The binder covers a patch of β-strands and adjoining loops on a bacterial DUF951 domain-containing protein. Valines and other nonpolar residues share this surface with glutamines, a tyrosine and several positively charged arginines. The binder is an antibody Fv.

Target sequence: MGILPVQVGDYVMLRKPHACGENRWQVVRLGADVGLVCARCQRRILMPRDEFDRRLRRRLPEERQEGETSGD

Starting design: VH: QVQLVQSGAEVKKPGASVKVSCKASGYTSTIYFIHWVRQAPGQGLEWMGYIIIIVNLKNYHQNFKDRVTMTRDTSISTAYMELSRLRSDDTAVYYCARDPVFTEIDGFFDPWGQGTTVTVSS VL: DIVMSQSPSSLSASVGDRVTITCKSSQSITLEDDGKNVLAWYQQKPGKSPKLLIYWASSRLSGVPDRFSGSGSGTDFTLTISSLQPEDFATYYCQQSLNLTTFGQGTKLEIK

Co-folded model of the target and the binder:
């Protein structure tokens, strides 16, 4: 098994960064589609699960948030 | 129909903090941003930041980054904005607004809360 | 920040007039993927919350009268009210949501 299953709340990297230069995406929706939000600019992407599996580079540690660790 | 209901008006002294709540009611998507926007008397709209309710992702405007904290409690569908070290020029109406992700209006705000007046005076 | 500049800052008009408000962004707010412009228009009456009128530059939200129309692309955008009604006297704001969010400074539309 190459990659652990992703969960809502996980940060992931895709194989290529998008135009704002950030490549950390937070998973906000899972199902037949995967919903992602850019951690920096709020760009929203919804893609089919099989496309997501092809574009996924890696899952990041869940403490990697801009600015602060979670303190809720 | 979705409504955002905010906490009541606050009167504060300089140096204090204020925490405003914003509760979503009615039928709601589980995926939305809550944005916070303020409006000083006679002035325009000033965006402060957002929180994504389901995943606790936050992003603050540079002007507020040192003084604002946005949190949420998903069990009661409520977002919070806390502004610390208040000054008289923080006197404003503070709005929350919903950004319903992956909808036709994705990235835009509908509905808005009714607003919370915060008055900062000696 | 992407700066949004509205013009005019205030405007006096009569019921029945055609009114045009402009909004200019400091850089293009067009998505490369699909050519959509990440721009909205809001109406705010005194003492009330803003209300969304137009999204994606030209789409009217359900319930918004068809006398309101939006147009433009790239950096230059226009809100038009084709025949002004008494309830249209308000302040209007444009908004970009391409990179975070920025509002224009507002245009106050007053009765003449």
């Amino acid at each position: 098994m190459g990659i652990l299953p992703v969960q809502v709340g996980d940060y992931v990297m895709l194989r290529k960064p998008h135009a704002c230069g950030e490549n950390r995406w937070q998973v906000v929706r899972l199902g037949a589609d995967v919903g992602l939000v850019c951690a920096r600019c709020q760009r929203r992407i919804l893609m089919p699960r099989d496309e997501f599996d092809r574009r996924l580079r890696r899952r990041l540690p869940e403490e990697r948030q801009e600015g602060e660790t979670s303190g809720d | 129909q979705v409504q955002l209901v905010q906490s009541g008006a606050e009167v504060k002294k300089p140096g204090a903090s204020v925490k405003v709540s914003c509760k979503a009611s009615g039928y709601t998507s589980t995926i939305y941003f809550i944005h916070w926007v303020r409006q000083a008397p006679g002035q325009g709209l000033e965006w402060m930041g957002y929180i994504i309710i389901i995943v606790n992702l936050k992003n603050y405007h540079q002007n507020f980054k040192d003084r604002v904290t946005m949190t949420r409690d998903t069990s009661i569908s409520t977002a919070y904005m806390e502004l610390s070290r208040l000054r008289s020029d923080d006197t404003a109406v503070y709005y929350c607004a919903r950004d319903p992700v992956f909808t036709e209006i994705d990235g835009f705000f509908d509905p808005w809360g009714q607003g919370t007046t915060v008055t900062v005076s000696s | 920040d992407i700066v949004m500049s509205q013009s005019p800052s205030s405007l006096s008009a009569s019921v029945g007039d055609r009114v045009t408000i402009t909004c200019k962004s400091s850089q293009s707010i067009t998505l490369e993927d699909d050519g959509k412009n990440v721009l909205a228009w809001y109406q705010q009456k005194p003492g009330k919350s803003p209300k969304l009128l137009i999204y994606w530059a030209s789409s009217r939200l359900s319930g918004v009268p068809d006398r309101f129309s939006g147009s433009g692309s790239g950096t230059d955008f226009t809100l038009t009210i084709s025949s002004l009604q008494p309830e249209d006297f308000a302040t209007y704001y444009c908004q970009q949501s391409l990179n975070l969010t920025t509002f224009g400074q507002g245009t106050k539309l007053e009765i003449k």

Binder residues carry H: for the heavy chain or L: for the light chain and are numbered sequentially along each chain; target residues have no prefix. Each candidate is compared with the working design, the best one so far. All structures and binding outcomes here are computational estimates, and none has been measured.

## Candidate 1: H:F102

The H:F102->Y variant is predicted to be less able to bind the target. In CDR-H3, H:F102 rests against V28, R29, G35, R44, I45 and L46. Tyrosine adds a hydroxyl that may be hard to bury there, though the variant has no reliable pose to confirm this. Phenylalanine stays.

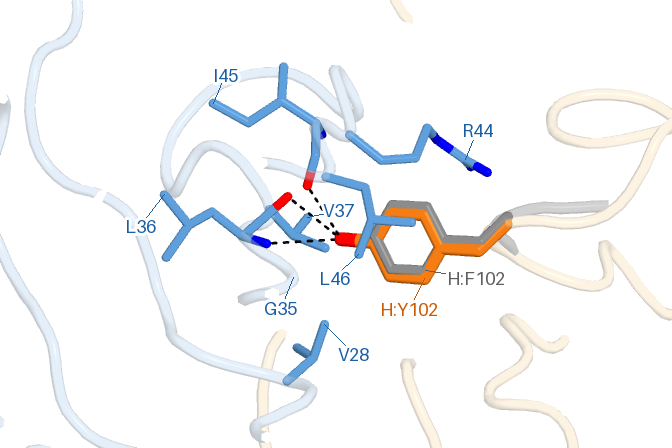
H:F102->Y near V28, G35, R44 and L46, with the old side chain in gray, the new one in orange and target residues in blue. Each close-up shows one of several predicted models, with close polar atoms joined by dashes; the text follows the consensus of the predictions, so the two can differ.

## Candidate 2: H:N59

The H:N59->D substitution compromises predicted affinity. H:N59, in CDR-H2, hydrogen-bonds to the backbone of R40. Aspartate is similar in shape but charged and unable to donate a hydrogen bond. Either difference could matter, but its placement is uncertain. Asparagine is kept.

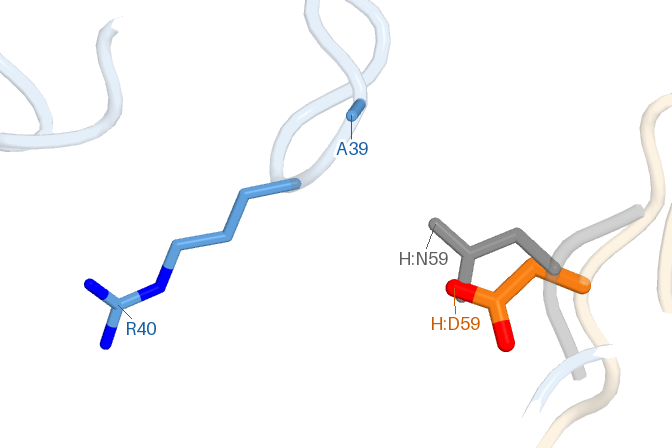
H:N59->D beside target residues A39 and R40.

## Candidate 3: H:F102

If the binder takes on H:F102->L, its engagement with the target is expected to be severely impaired. No dependable pose emerges, but leucine probably cannot cover the surface that the flat ring does. Together with candidate 1, this suggests a preference for a side chain both aromatic and nonpolar. H:F102 remains.

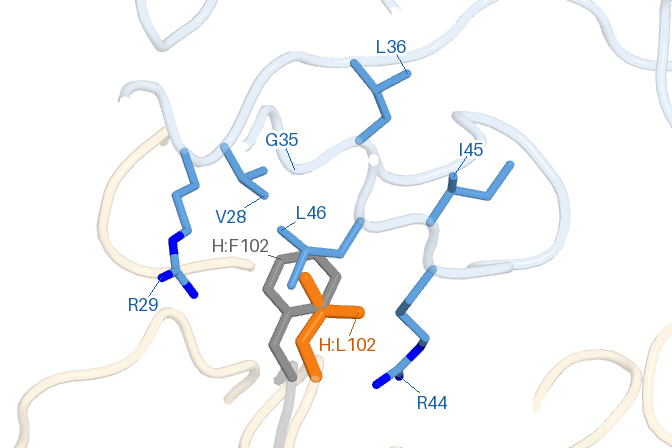
H:F102->L laid onto the working design's pose, among V28, R29, G35, R44, I45 and L46.

## Candidate 4: H:N56

Status of H:N56->D: predicted affinity about level with the working design. This CDR-H2 position gives up a backbone hydrogen bond to Q65 and finds no stable replacement, while H:V55 slips off V28. Those contacts appear dispensable here. The substitution is not carried forward.

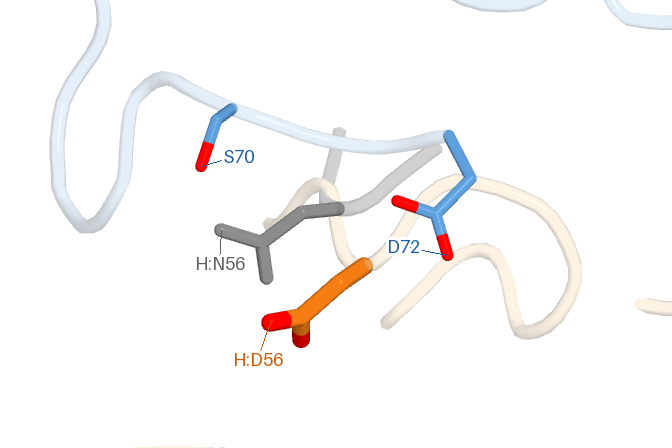
H:N56->D with target residues S70 and D72.

## Candidate 5: H:I54

The H:I54->M variant is modelled as about equally able to bind. H:I54 in CDR-H2 leans on V8, whereas the more flexible methionine makes no lasting contact, so the V8 contact seems to contribute little. The working design is unchanged.

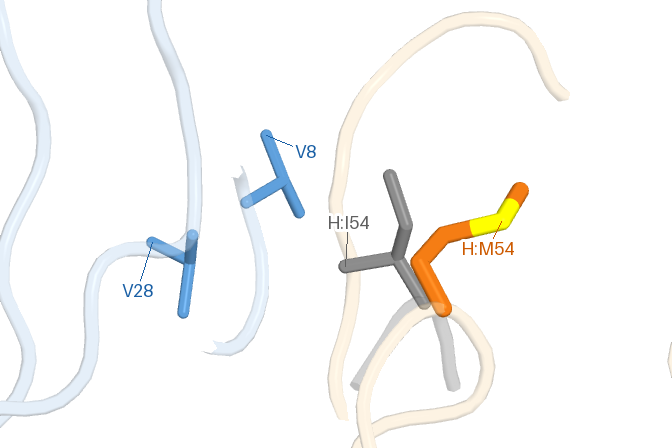
H:I54->M near target residues V8 and V28.

## Candidate 6: H:N59, H:D99 and L:L100

The H:N59->L/H:D99->E/L:L100->Q combination sharply compromises computed affinity. Beforehand, H:N59 bonds to the R40 backbone and H:D99 in CDR-H3 forms a salt bridge with R44. L:L100 in CDR-L3 lies against C41 and makes a backbone hydrogen bond to Q42. The substitutions remove an amide, lengthen an acid and turn a nonpolar contact polar. The resulting pose is unreliable and no single change can be blamed. All are dropped.

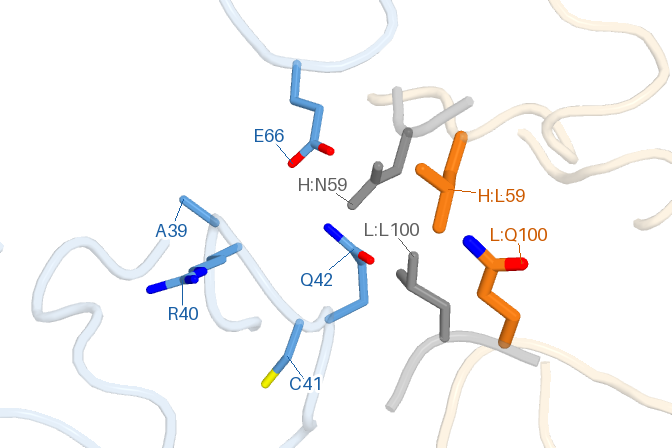
L:L100->Q and H:N59->L around A39, R40, C41 and Q42.

## Candidate 7: H:S29, H:N56 and L:N99

With H:S29->F/H:N56->G/L:N99->D, engagement is predicted to be impaired. H:S29 in CDR-H1 has no consistent target contact, H:N56 has its backbone bond to Q65, and L:N99 in CDR-L3 only grazes C41. These sparse contacts do not explain the loss, and the variant cannot be placed with confidence. It is set aside.

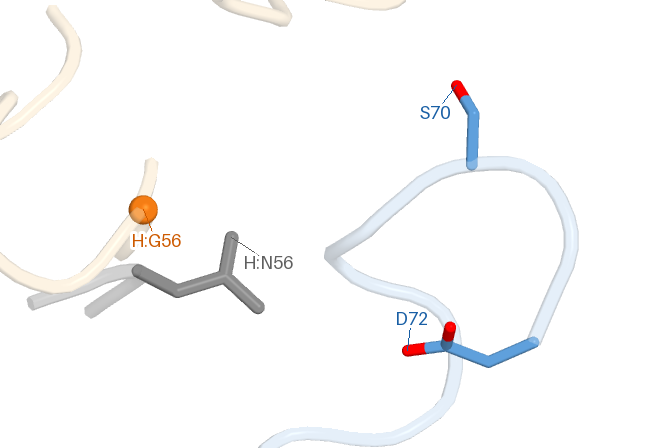
H:N56->G with target residues S70 and D72.

## Candidate 8: H:L57

Status of H:L57->H: predicted affinity improved over the working design. The CDR-H2 leucine only brushes Y11, Q26, A39 and nearby residues. Histidine hydrogen-bonds to Y11 and the A39 backbone, so its ring nitrogens plausibly satisfy polar groups that leucine cannot. The gain comes even though H:I31 loses contact with V28 and H:F33 with Q42. H:H57 enters the working design.

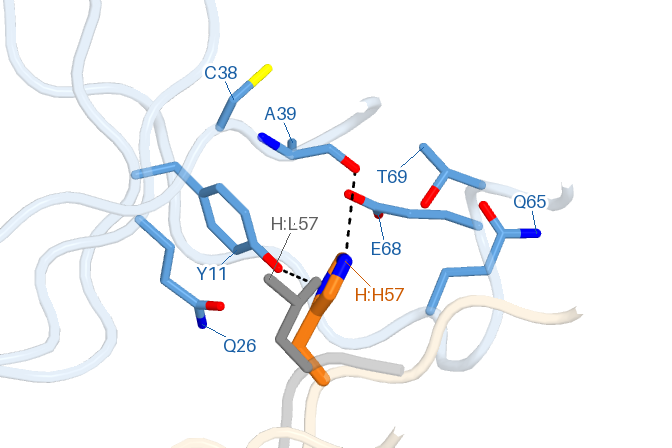
H:L57->H among Y11, Q26, C38 and A39.

## Candidate 9: L:L31

The L:L31->R variant is predicted to leave the binder better able to bind. In CDR-L1, both leucine and arginine lie against R43, and arginine brings a like charge close to it. Elsewhere, H:F102 loses its R29 contact and L:L100 its backbone bond with C41. The contacts do not account for the improvement. L:R31 is carried forward.

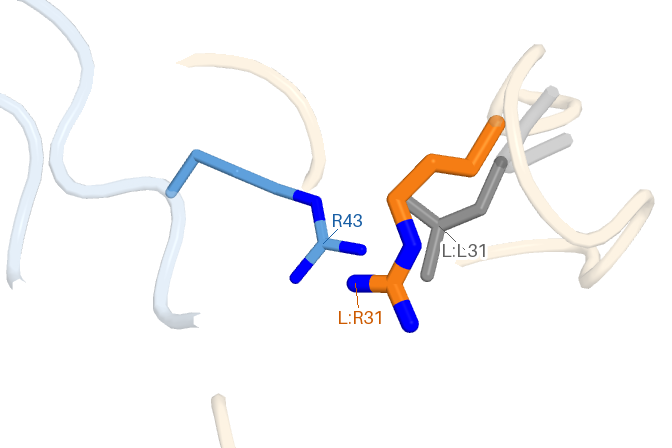
L:L31->R next to target residue R43.

## Candidate 10: H:I31, H:V55 and H:D106

The H:I31->E/H:V55->T/H:D106->S combination boosts modelled affinity. In CDR-H1, H:E31 keeps contact with R29 and adds a salt bridge to it. In CDR-H2, H:T55 sits against G9, Q26 and V28 as valine does, and also hydrogen-bonds to Q26. In CDR-H3, H:S106 gives up a salt bridge and scarcely reaches R44. Meanwhile, H:H57 settles more closely onto Y11, Q26 and the A39 backbone.

Adding polar partners while keeping the packing may explain the gain, but no substitution is isolated. All three join the working design.

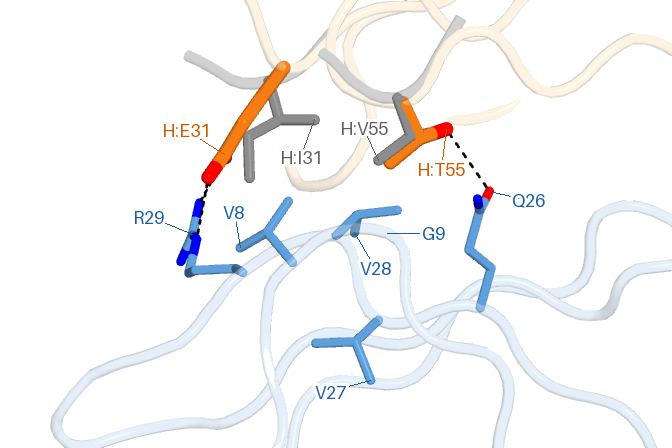
H:V55->T and H:I31->E with G9, Q26, V28 and R29.

## Candidate 11: H:Y50

If the binder takes on H:Y50->S, its engagement is expected to be preserved. In CDR-H2, a ring resting on Q42 gives way to a small side chain that hydrogen-bonds to it. H:N59 shifts from the R40 backbone to Q42, and H:I52 reaches V28. However, H:F102 leaves I45 and L:L100 loses its backbone bond to Q42. Gains and losses seem to cancel, and the working design is unchanged.

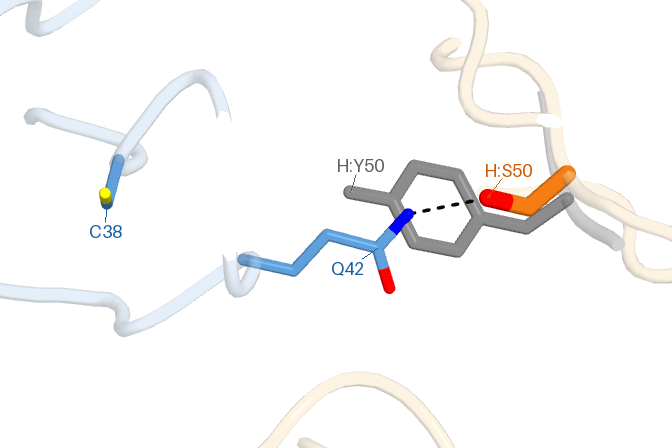
H:Y50->S beside target residues C38 and Q42.

## Candidate 12: H:V101

Status of H:V101->L: computed affinity retained. The CDR-H3 valine makes a backbone hydrogen bond to R44, while the longer leucine instead touches V28. The position appears to accept either aliphatic residue, and valine stays.

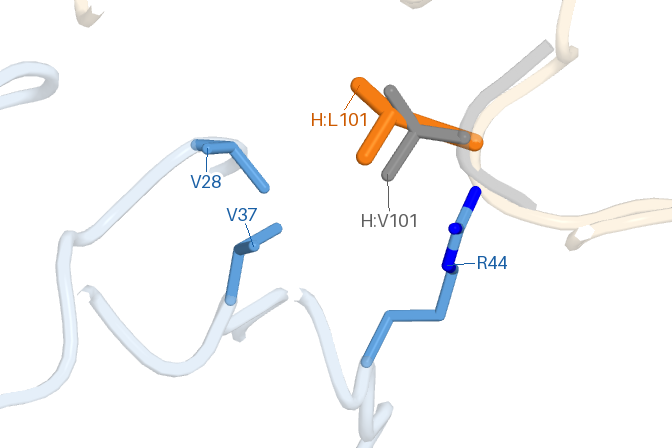
H:V101->L near V28, V37 and R44.

## Candidate 13: H:T55

The H:T55->N variant is predicted to be far less able to bind. Asparagine still hydrogen-bonds to Q26 but loses threonine's close fit against G9, Q26 and V28. H:I52 also comes off V37, and H:H57 no longer packs against A39. The hydrogen bond alone seems insufficient; the compact, β-branched shape shared by valine and threonine probably helps seat CDR-H2. Threonine is kept.

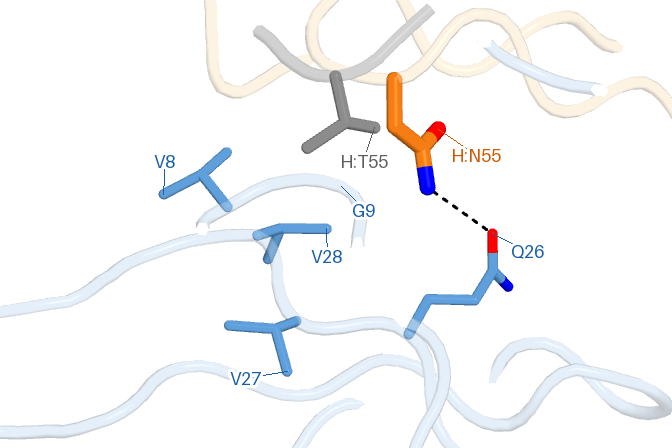
H:T55->N among V8, G9, Q26, V27 and V28.

## Candidate 14: H:E31, L:E32 and L:L100

The H:E31->Y/L:E32->Y/L:L100->M combination heavily compromises predicted affinity. H:Y31 still lies on R29 but cannot form the salt bridge. L:Y32 in CDR-L1 loses a faint contact with A19, and L:M100 keeps the backbone bond to Q42 but leaves C41. Elsewhere, H:F102 trades I45 for R29, H:S106 bonds to R44, and H:H57 leaves Q26. The missing salt bridge and C41 contact are plausible causes, though they cannot be separated. None of the substitutions is kept.

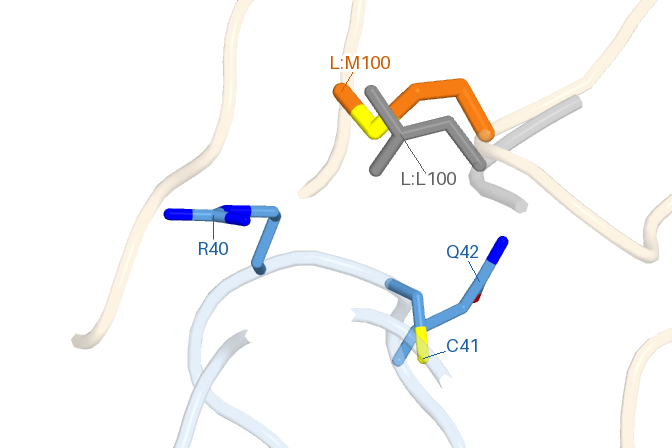
L:L100->M beside R40, C41 and Q42.

## Candidate 15: H:Y50 and H:S106

With H:Y50->S/H:S106->M, engagement is predicted to be enhanced. H:S50 and H:N59 hydrogen-bond to Q42, and the long methionine lies against R44, which serine hardly reaches. H:F102 exchanges I45 for R29, H:N59 releases the R40 backbone, and L:L100 rests on Q42 instead of bonding to it.

Since H:Y50->S alone is about neutral, methionine probably makes the difference, perhaps by covering the arginine's hydrocarbon stem. Whether it needs H:S50 is untested. Both are carried forward.

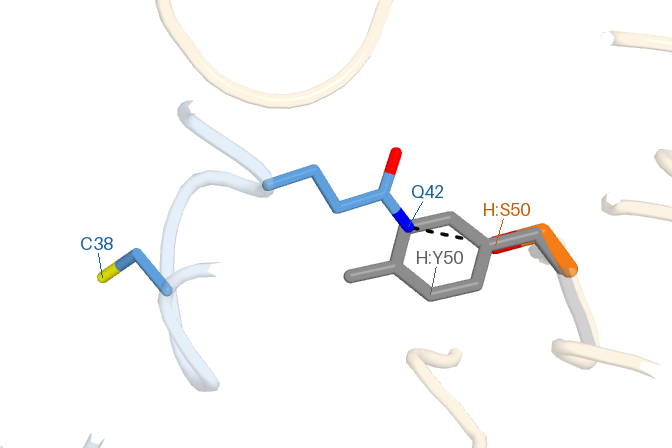
H:Y50->S, one substitution of the pair, with C38 and Q42.

## Candidate 16: H:H57 and L:L100

Status of H:H57->L/L:L100->G: predicted affinity diminished versus the working design. H:L57 keeps contact with Q26 but forfeits the hydrogen bonds to Y11 and the A39 backbone. L:G100, lacking a side chain, disengages from C41 and Q42, and H:N59 also loses a bond to the A39 backbone. The result agrees with candidate 8, although either substitution may contribute. Neither is adopted.

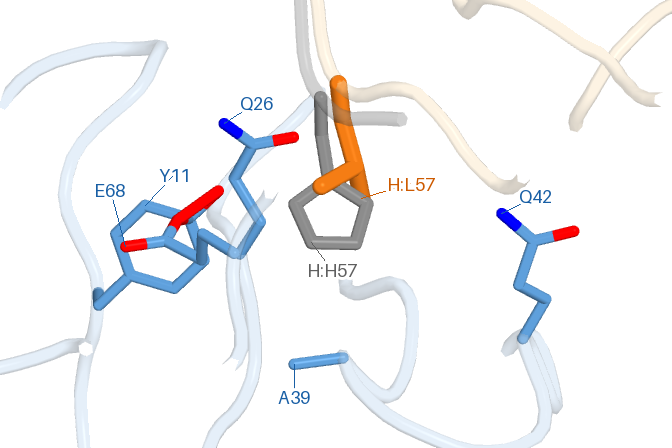
H:H57->L among Y11, Q26, A39 and Q42.

## The best design

Candidate 15 is the best of the series, with predicted binding far better than that of the start. It carries H:I31->E/H:Y50->S/H:V55->T/H:L57->H/H:D106->M/L:L31->R.

Final design: VH: QVQLVQSGAEVKKPGASVKVSCKASGYTSTEYFIHWVRQAPGQGLEWMGSIIIITNHKNYHQNFKDRVTMTRDTSISTAYMELSRLRSDDTAVYYCARDPVFTEIMGFFDPWGQGTTVTVSS VL: DIVMSQSPSSLSASVGDRVTITCKSSQSITREDDGKNVLAWYQQKPGKSPKLLIYWASSRLSGVPDRFSGSGSGTDFTLTISSLQPEDFATYYCQQSLNLTTFGQGTKLEIK

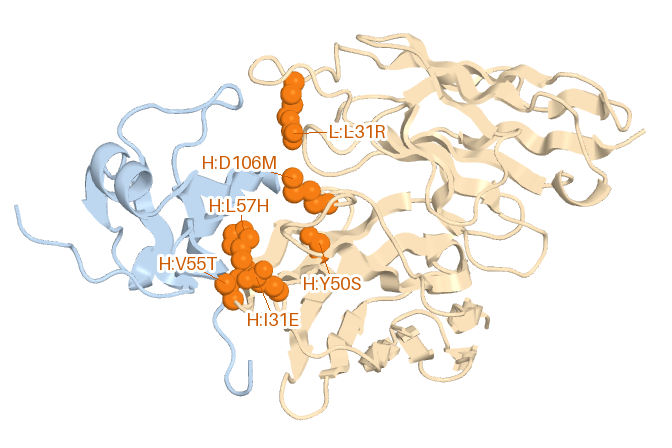
The whole final complex, with the target in pale blue, the binder in pale orange and side chains that differ from the start as orange spheres.

## What the target wants from a binder

The predictions favor a nonpolar aromatic ring at H:102, lying across V28, R29, G35, R44 and L46. Around it, they favor meeting the target's arginines with both charge and packing. H:E31 pairs with R29, H:D99 with R44 and L:D33 with R43, while H:M106 lies against R44. Those acids are not tested singly, and charge matching is not a complete rule, since arginine outranks leucine at L:31 beside R43.

In CDR-H2, the predictions favor polar side chains that also fit closely: a small β-branched threonine at H:55 against Q26 and V28, histidine at H:57 for Y11 and the A39 backbone, and a neutral amide at H:59, which shares Q42 with H:S50. Leucine at L:100 covers C41 and Q42, and every candidate replacing it ranks lower, though always alongside other substitutions. H:54, H:56 and H:101 tolerate the single substitutions tried, without gain.

The clearest changes to avoid, according to the predictions, are tyrosine or leucine at H:102, aspartate at H:59, and asparagine at H:55, which keeps a hydrogen bond but loses the packing around it.